# Tracing nanobody replacements against barstar

The target was barstar, the bacterial barnase inhibitor.

Target sequence: MRGSLDAFNDILGGGFGTPDNGWVLRWLNSELSRSALGYEATARRLQRLLRTCHPSNRPAIQVRLLRAEREEGATLFDEIVEIIRDHGPDPDQPQDGIRLELL

Starting nanobody, numbered sequentially rather than by an antibody scheme: QVQLQESGGGLVQPGGSLRLSCSASGSLSGVKSVGWYRQALGKQRELVANIRVNGRTSYIDSVKGRFTISRDNAKNMVYLQMNSLKPEDTAVYFCNAENYLLLGLGGGLHYWGQGTQVTVSS

Here is the predicted structure of the unmutated complex.
Amino acid sequence: MRGSLDAFNDILGGGFGTPDNGWVLRWLNSELSRSALGYEATARRLQRLLRTCHPSNRPAIQVRLLRAEREEGATLFDEIVEIIRDHGPDPDQPQDGIRLELL
Amino acid sequence: QVQLQESGGGLVQPGGSLRLSCSASGSLSGVKSVGWYRQALGKQRELVANIRVNGRTSYIDSVKGRFTISRDNAKNMVYLQMNSLKPEDTAVYFCNAENYLLLGLGGGLHYWGQGTQVTVSS
Repeated sequence: MRGSLDAFNDILGGGFGTPDNGWVLRWLNSELSRSALGYEATARRLQRLLRTCHPSNRPAIQVRLLRAEREEGATLFDEIVEIIRDHGPDPDQPQDGIRLELL
Repeated sequence: QVQLQESGGGLVQPGGSLRLSCSASGSLSGVKSVGWYRQALGKQRELVANIRVNGRTSYIDSVKGRFTISRDNAKNMVYLQMNSLKPEDTAVYFCNAENYLLLGLGGGLHYWGQGTQVTVSS
């Protein structure tokens, strides 16, 4: 997952031959993805990060883990949406960026 | 793992200007955001300015109109231009890169530089 998502983020940033002008990304069956990438998957990711992160990051990761265990805060699905939307229309360059449609 | 190094701090008189630079050992092009934080003696570290991956910027009210954050992806650099400096801007300034949780670059959500001192004094 990590390696593929790093490549995905780079592609969204235009670093791998994506269109220079804006385009639309359509996520089919997104509600199934939302369920699969919910709080359980998020907590498992955060638990892994706690074991591998630099000690200085542990408090922030722990807070987010406790929230995920209470089904609060952002999930992995929400973060993928955020990554995509962070490449969306910029007010200063409105012809660029990616629009996301959840279907 | 991204390593960050700040430069450009120093002593300046009120009304003066400084330009802080943040260089990274790894690519900044994919990180969620890069920001400048500051910590004055005896106070908590506070966000000053932030620039997101799509170029959107934000500032705390006390620096709006005086400070400008900018990014040069080709040089892998982020800058903070500080104009009309005041004694209350005196602090150690830190560069921070924030990752997305999902990507987990270098095993962390935040990467910090060691800081550069800015002192505004007559």

All the structures and effects on binding that follow were computed by a prediction model, and none was measured at the bench.

## L101F + L103R

Scoring of the L101F + L103R mutant placed its predicted binding about level with the starting design, which remained the current lead. Both positions lay in the binder's CDR3. The ring of F101 kept the leucine's contacts with target L46 and R64 and also reached A60 and I61. Binder R103 stayed against target L5, let go of N9, and added a salt bridge to D6 and a backbone hydrogen bond to E79. Notice that these extra contacts brought no net benefit.

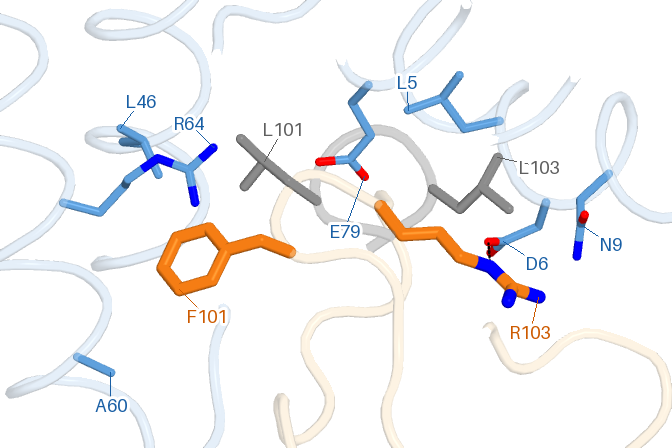
L101F + L103R near target L5, D6, L46, R64 and E79, with old side chains in gray, new ones in orange and target residues in blue. Only one of the repeated predictions is pictured each time, with dashes for its possible hydrogen bonds; the text counts only contacts that most of the models share.

## L101V + G106D

Judged against the current lead, the L101V + G106D mutant had a firmer predicted hold, and both CDR3 replacements were carried forward. The shorter V101 lost target L46 but kept R64 and its backbone hydrogen bond to E79. Binder G106 had lacked a steady partner, and the aspartate only grazed target L49, C53, H54 and N57.

The pose shifted, however. Binder S29 gained a hydrogen bond to target D10, binder L102 reached target T75, and binder L103 traded contact with target N9 for a backbone hydrogen bond to E79. This resettling may explain the gain, though we cannot credit either replacement alone.

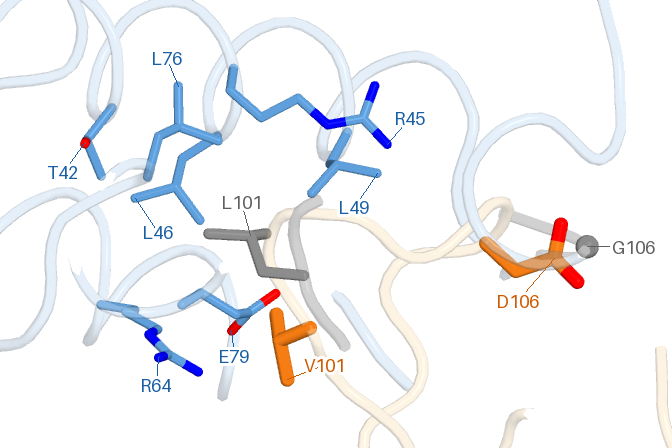
L101V + G106D, shown with target R45, L46, L49, R64 and E79.

## V53P

There was reason to expect that V53P made binding stronger, and this mutant became the current lead. In CDR2, the proline rested against target D86 and H87, as the valine had. The difference lay in its neighbours: binder R52 gained a salt bridge to target E82, and binder N54 gained a backbone-to-backbone hydrogen bond with target D86. Proline restricts the backbone, so it plausibly held the loop in a shape that suited both.

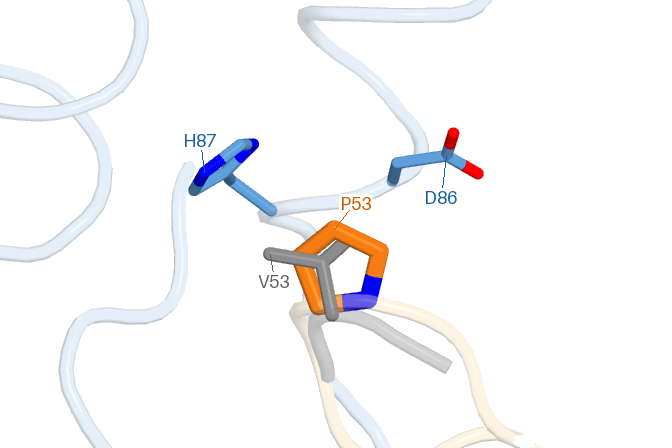
V53P beside target D86 and H87.

## S29A + R52K

After S29A + R52K, the modelled interface was plausibly as stable as before, and neither replacement was kept. In CDR1, alanine gave up the serine's hydrogen bond to target D10. In CDR2, lysine preserved the arginine's salt bridge to target D86 but not the one to E82. The lost bonds therefore looked dispensable, which cautions us against attributing the proline's benefit to the E82 bridge alone.

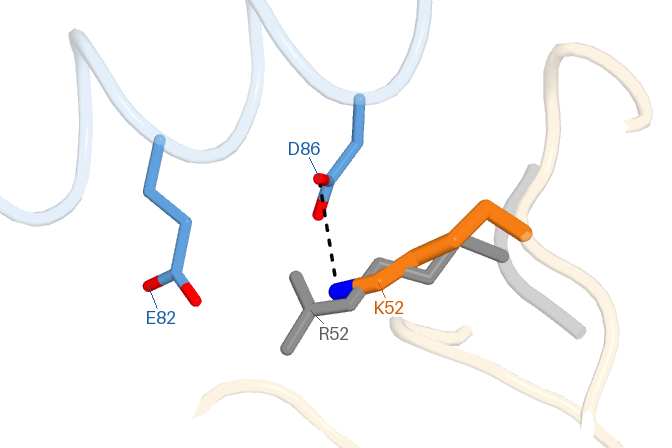
R52K with target E82 and D86.

## G30H + L102R

Carrying G30H + L102R, the binder was predicted to bind far worse than the current lead. The mutant could not be placed reliably, so we have only the old contacts. In CDR1, G30 had made a backbone hydrogen bond to target N9. In CDR3, L102 had nestled among target T42, L46, T75, L76 and E79, its backbone bonded to R45 and E79. Putting a long, charged side chain into that leucine-lined site was a likely cost, although the histidine may also have contributed.

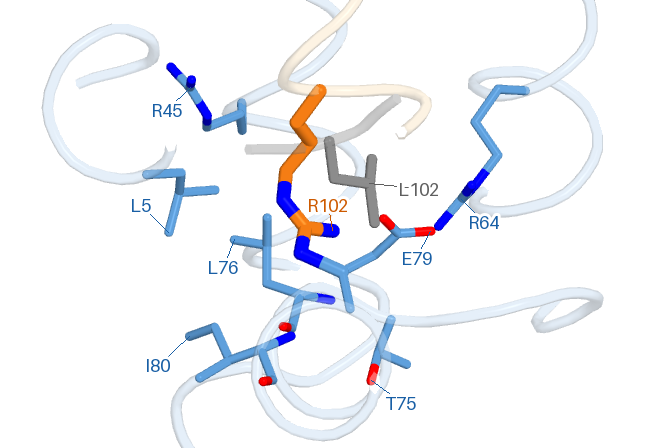
L102R with target R45, T75, L76, E79 and I80.

## L103F + G104L

Scoring put L103F + G104L below the current lead in predicted binding. In the lead, binder L103 lay on a hydrophobic patch formed by target L5, L76, I80 and I83. Phenylalanine kept much of this but lost L76 and the backbone hydrogen bond to target E79. Binder L104, like the glycine before it, only skimmed the surface. Contacts were gained and lost elsewhere in CDR3, suggesting that the added bulk had rearranged the loop.

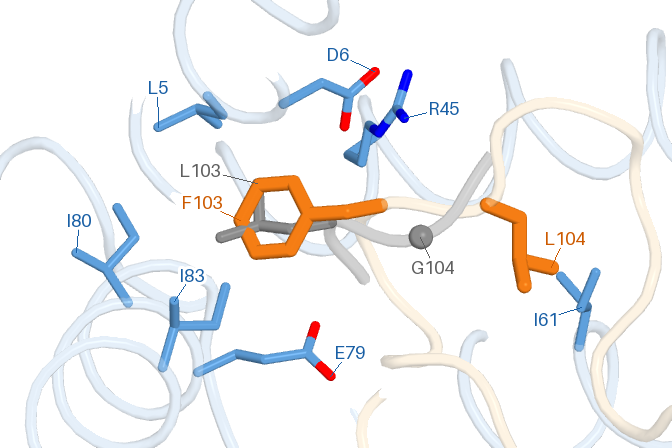
L103F + G104L near target L5, R45, E79, I80 and I83.

## H110Y

Against the current lead, the H110Y mutant's predicted hold was far looser. Neither histidine nor tyrosine at this CDR3 position touched the target consistently. Elsewhere, binder D106 lost a backbone hydrogen bond to target N57, while binder R56 gained a salt bridge to target D86. The contacts did not explain so large a drop; perhaps the histidine helped shape the loop.

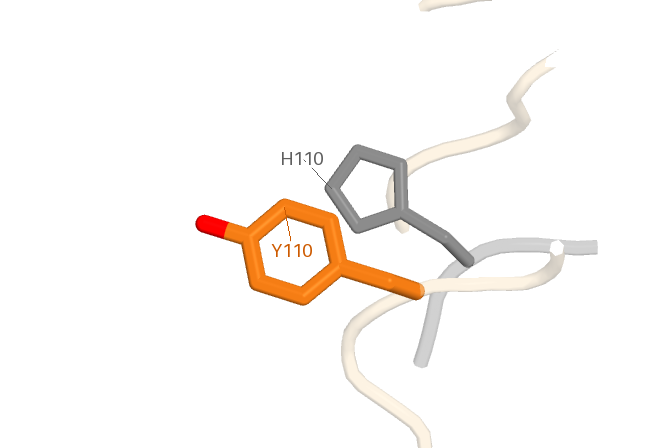
H110Y, with no target residue near enough to be drawn.

## L103I

We had reason to expect weaker binding from L103I. Isoleucine kept target L5, I83 and the backbone hydrogen bond to E79, and now leaned on E79 too, but it lost L76 and I80. A new contact between binder L105 and target D6 did not compensate. Isoleucine is as large as leucine but branches closer to the backbone, so this patch seemed sensitive to shape as well as hydrophobicity.

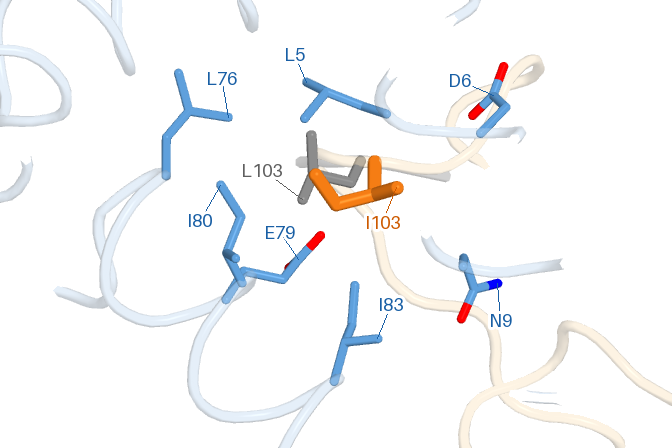
L103I with target L5, L76, E79, I80 and I83.

## R52Y + L103G

The modelled interface after R52Y + L103G was plausibly much less stable than that of the current lead. Tyrosine forfeited the arginine's salt bridges to target E82 and D86 and found no lasting partner. Glycine retained the backbone hydrogen bond to target E79 but had no side chain to cover the hydrophobic patch. Charge pairing in CDR2 and packing in CDR3 disappeared together, so we cannot divide the blame.

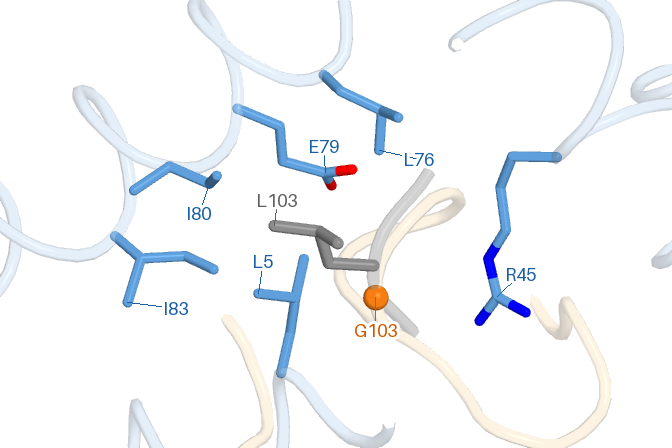
L103G with target L5, L76, E79, I80 and I83.

## P53S + L109F

With P53S + L109F, the binder was expected to bind much worse than the current lead. Serine exchanged the proline's packing against target D86 and H87 for a hydrogen bond to the D86 backbone. In CDR3, L109 had leaned on target H54 and N57, whereas phenylalanine merely brushed N57. A more flexible CDR2, a poorer fit in CDR3, or both could have been responsible.

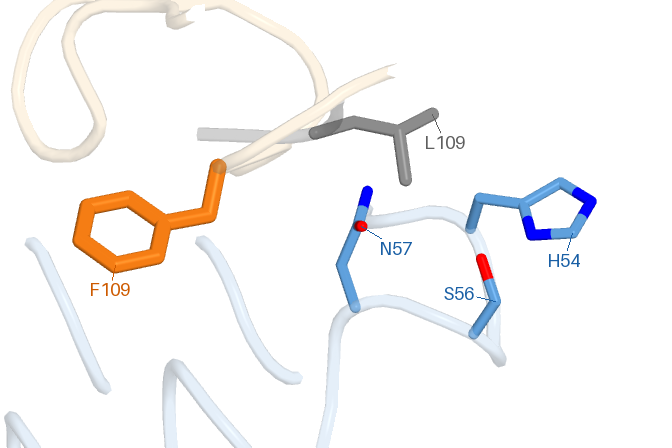
L109F near target H54, S56 and N57.

## P53V + Y100R

Scoring of P53V + Y100R placed its predicted binding far below the current lead. No trustworthy arrangement of the complex emerged. In the lead, binder P53 had touched target D86 and H87, while Y100 in CDR3 had lain across target E79, E82 and I83 and hydrogen-bonded to D86. Valine at 53 had allowed a defined interface earlier, so suspicion fell mainly on Y100R. Even among acidic residues, a positive charge was apparently no substitute for the tyrosine's ring and hydroxyl.

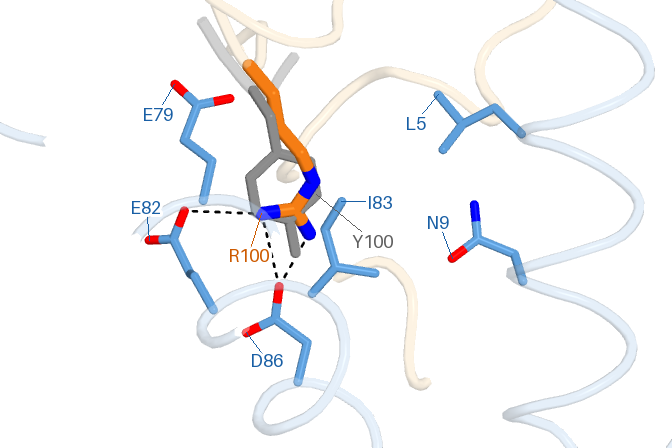
Y100R with target E79, E82, I83 and D86.

## G104R

Compared with the current lead, the G104R mutant had a looser predicted grip. Glycine had made glancing contact with target L5, R45, L49 and E79, and arginine did no more with D6, R45 and L49. Next door, however, binder L103 slid away from target L76 and I80 toward D6 and N9. Since the mutant containing G104L had also lost that L76 contact, glycine probably helped its neighbour settle into the patch.

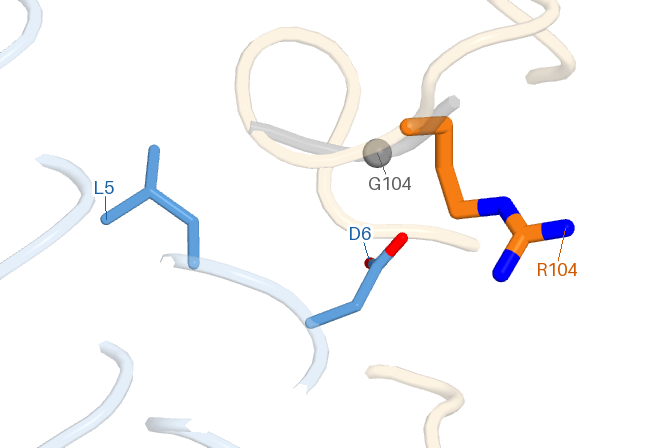
G104R near target L5 and D6.

## V101L + G108Y

There were grounds to expect stronger binding from V101L + G108Y, and this mutant took over as the current lead. The restored L101 touched target I61 as well as R64, though it lacked the valine's backbone hydrogen bond to E79. Further along CDR3, G108 had only grazed target N57, whereas tyrosine both lay against target H54 and hydrogen-bonded to it. Binder L109 gained a backbone hydrogen bond to target N57 as binder D106 lost its own. The tyrosine's new foothold was an attractive explanation, but no mutant isolated it.

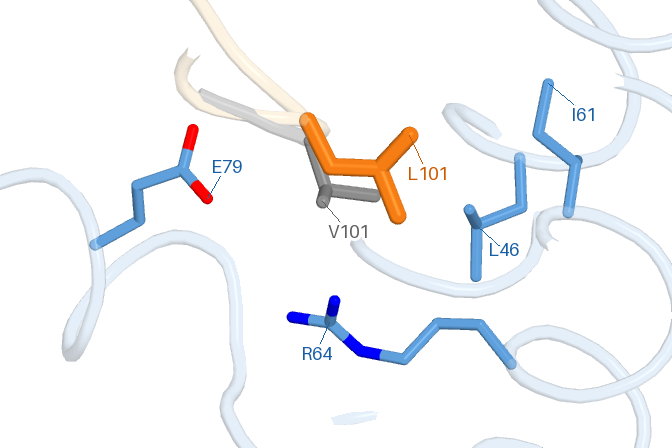
V101L with target L46, I61, R64 and E79.

## R52Q + L109T

Following R52Q + L109T, the computed interface was plausibly far less stable. Neutral glutamine lost the salt bridges to target E82 and D86 and scarcely reached the latter. Threonine lost the leucine's backbone hydrogen bond to target N57, and binder Y108 lost its hydrogen bond to target H54. Gains earlier in CDR3 did not offset this. Together with the lysine and tyrosine mutants, the result suggested that position 52 needed a positive charge, although it was never changed alone.

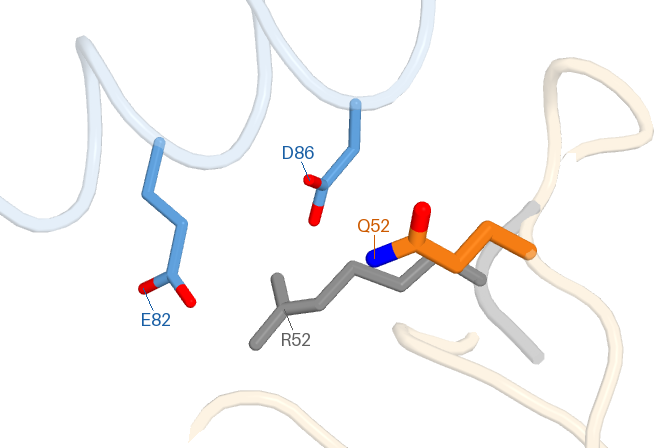
R52Q beside target E82 and D86.

## N54F + G107L

Carrying N54F + G107L, the binder was predicted to bind far more weakly than the current lead. In CDR2, N54 had hydrogen-bonded to the target backbone at R85 and D86. Phenylalanine lost both bonds and lay against target H87, G88 and G97. In CDR3, L107 kept the glycine's backbone hydrogen bond to target N57, making the loss of the asparagine the likelier cause.

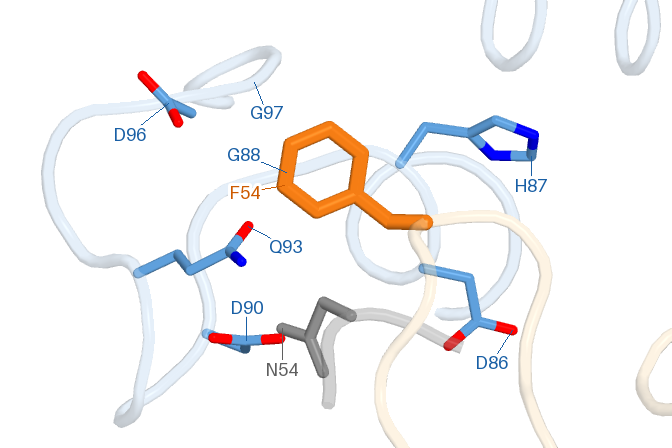
N54F near target D86, H87, G88 and G97.

## G107E

Scoring left G107E about level with the current lead in predicted binding, and it was not adopted. Glutamate kept the backbone hydrogen bond to target N57 and added no contact. This position apparently worked through its backbone, which supported, without proving, our suspicion of N54F.

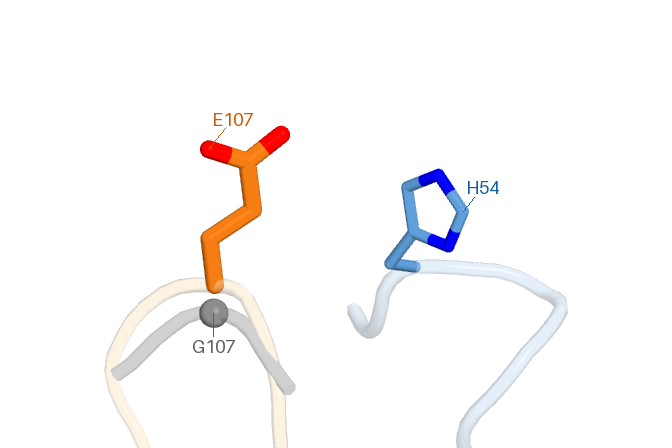
G107E shown with target H54.

## The resulting design and what barstar wanted

The best design overall came from the V101L + G108Y mutant: QVQLQESGGGLVQPGGSLRLSCSASGSLSGVKSVGWYRQALGKQRELVANIRPNGRTSYIDSVKGRFTISRDNAKNMVYLQMNSLKPEDTAVYFCNAENYLLLGLDGYLHYWGQGTQVTVSS

With leucine back at 101, it differed from the start by V53P + G106D + G108Y. Its predicted binding was far better than the starting nanobody's, although confidence in the modelled interface was only moderate.

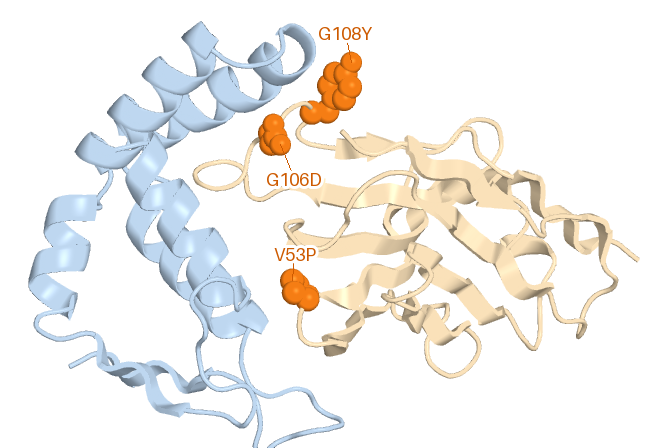
The whole final complex, with barstar in pale blue, the nanobody in pale orange and the side chains that differ from the start as orange spheres.

So what did this target want? In CDR3, the predictions favored tyrosine at 100 against target E79, E82, I83 and D86, followed by leucines at 102 and 103 that covered hydrophobic surface while their backbones bonded to target E79. They also favored glycine at 104 and, alongside L101, a tyrosine at 108 reaching target H54. In CDR2, they favored a positive side chain at 52 facing target D86, a rigid proline at 53, and asparagine at 54 to bond with the target backbone.

Binder positions 29, 101 and 107 appeared more forgiving. The predictions argued against bulk at 104, isoleucine at 103 and tyrosine at 110. On the weaker evidence of paired replacements, they also discouraged arginine at 100 or 102, a neutral residue at 52, phenylalanine at 54, phenylalanine or glycine at 103, and giving up the leucine at 109.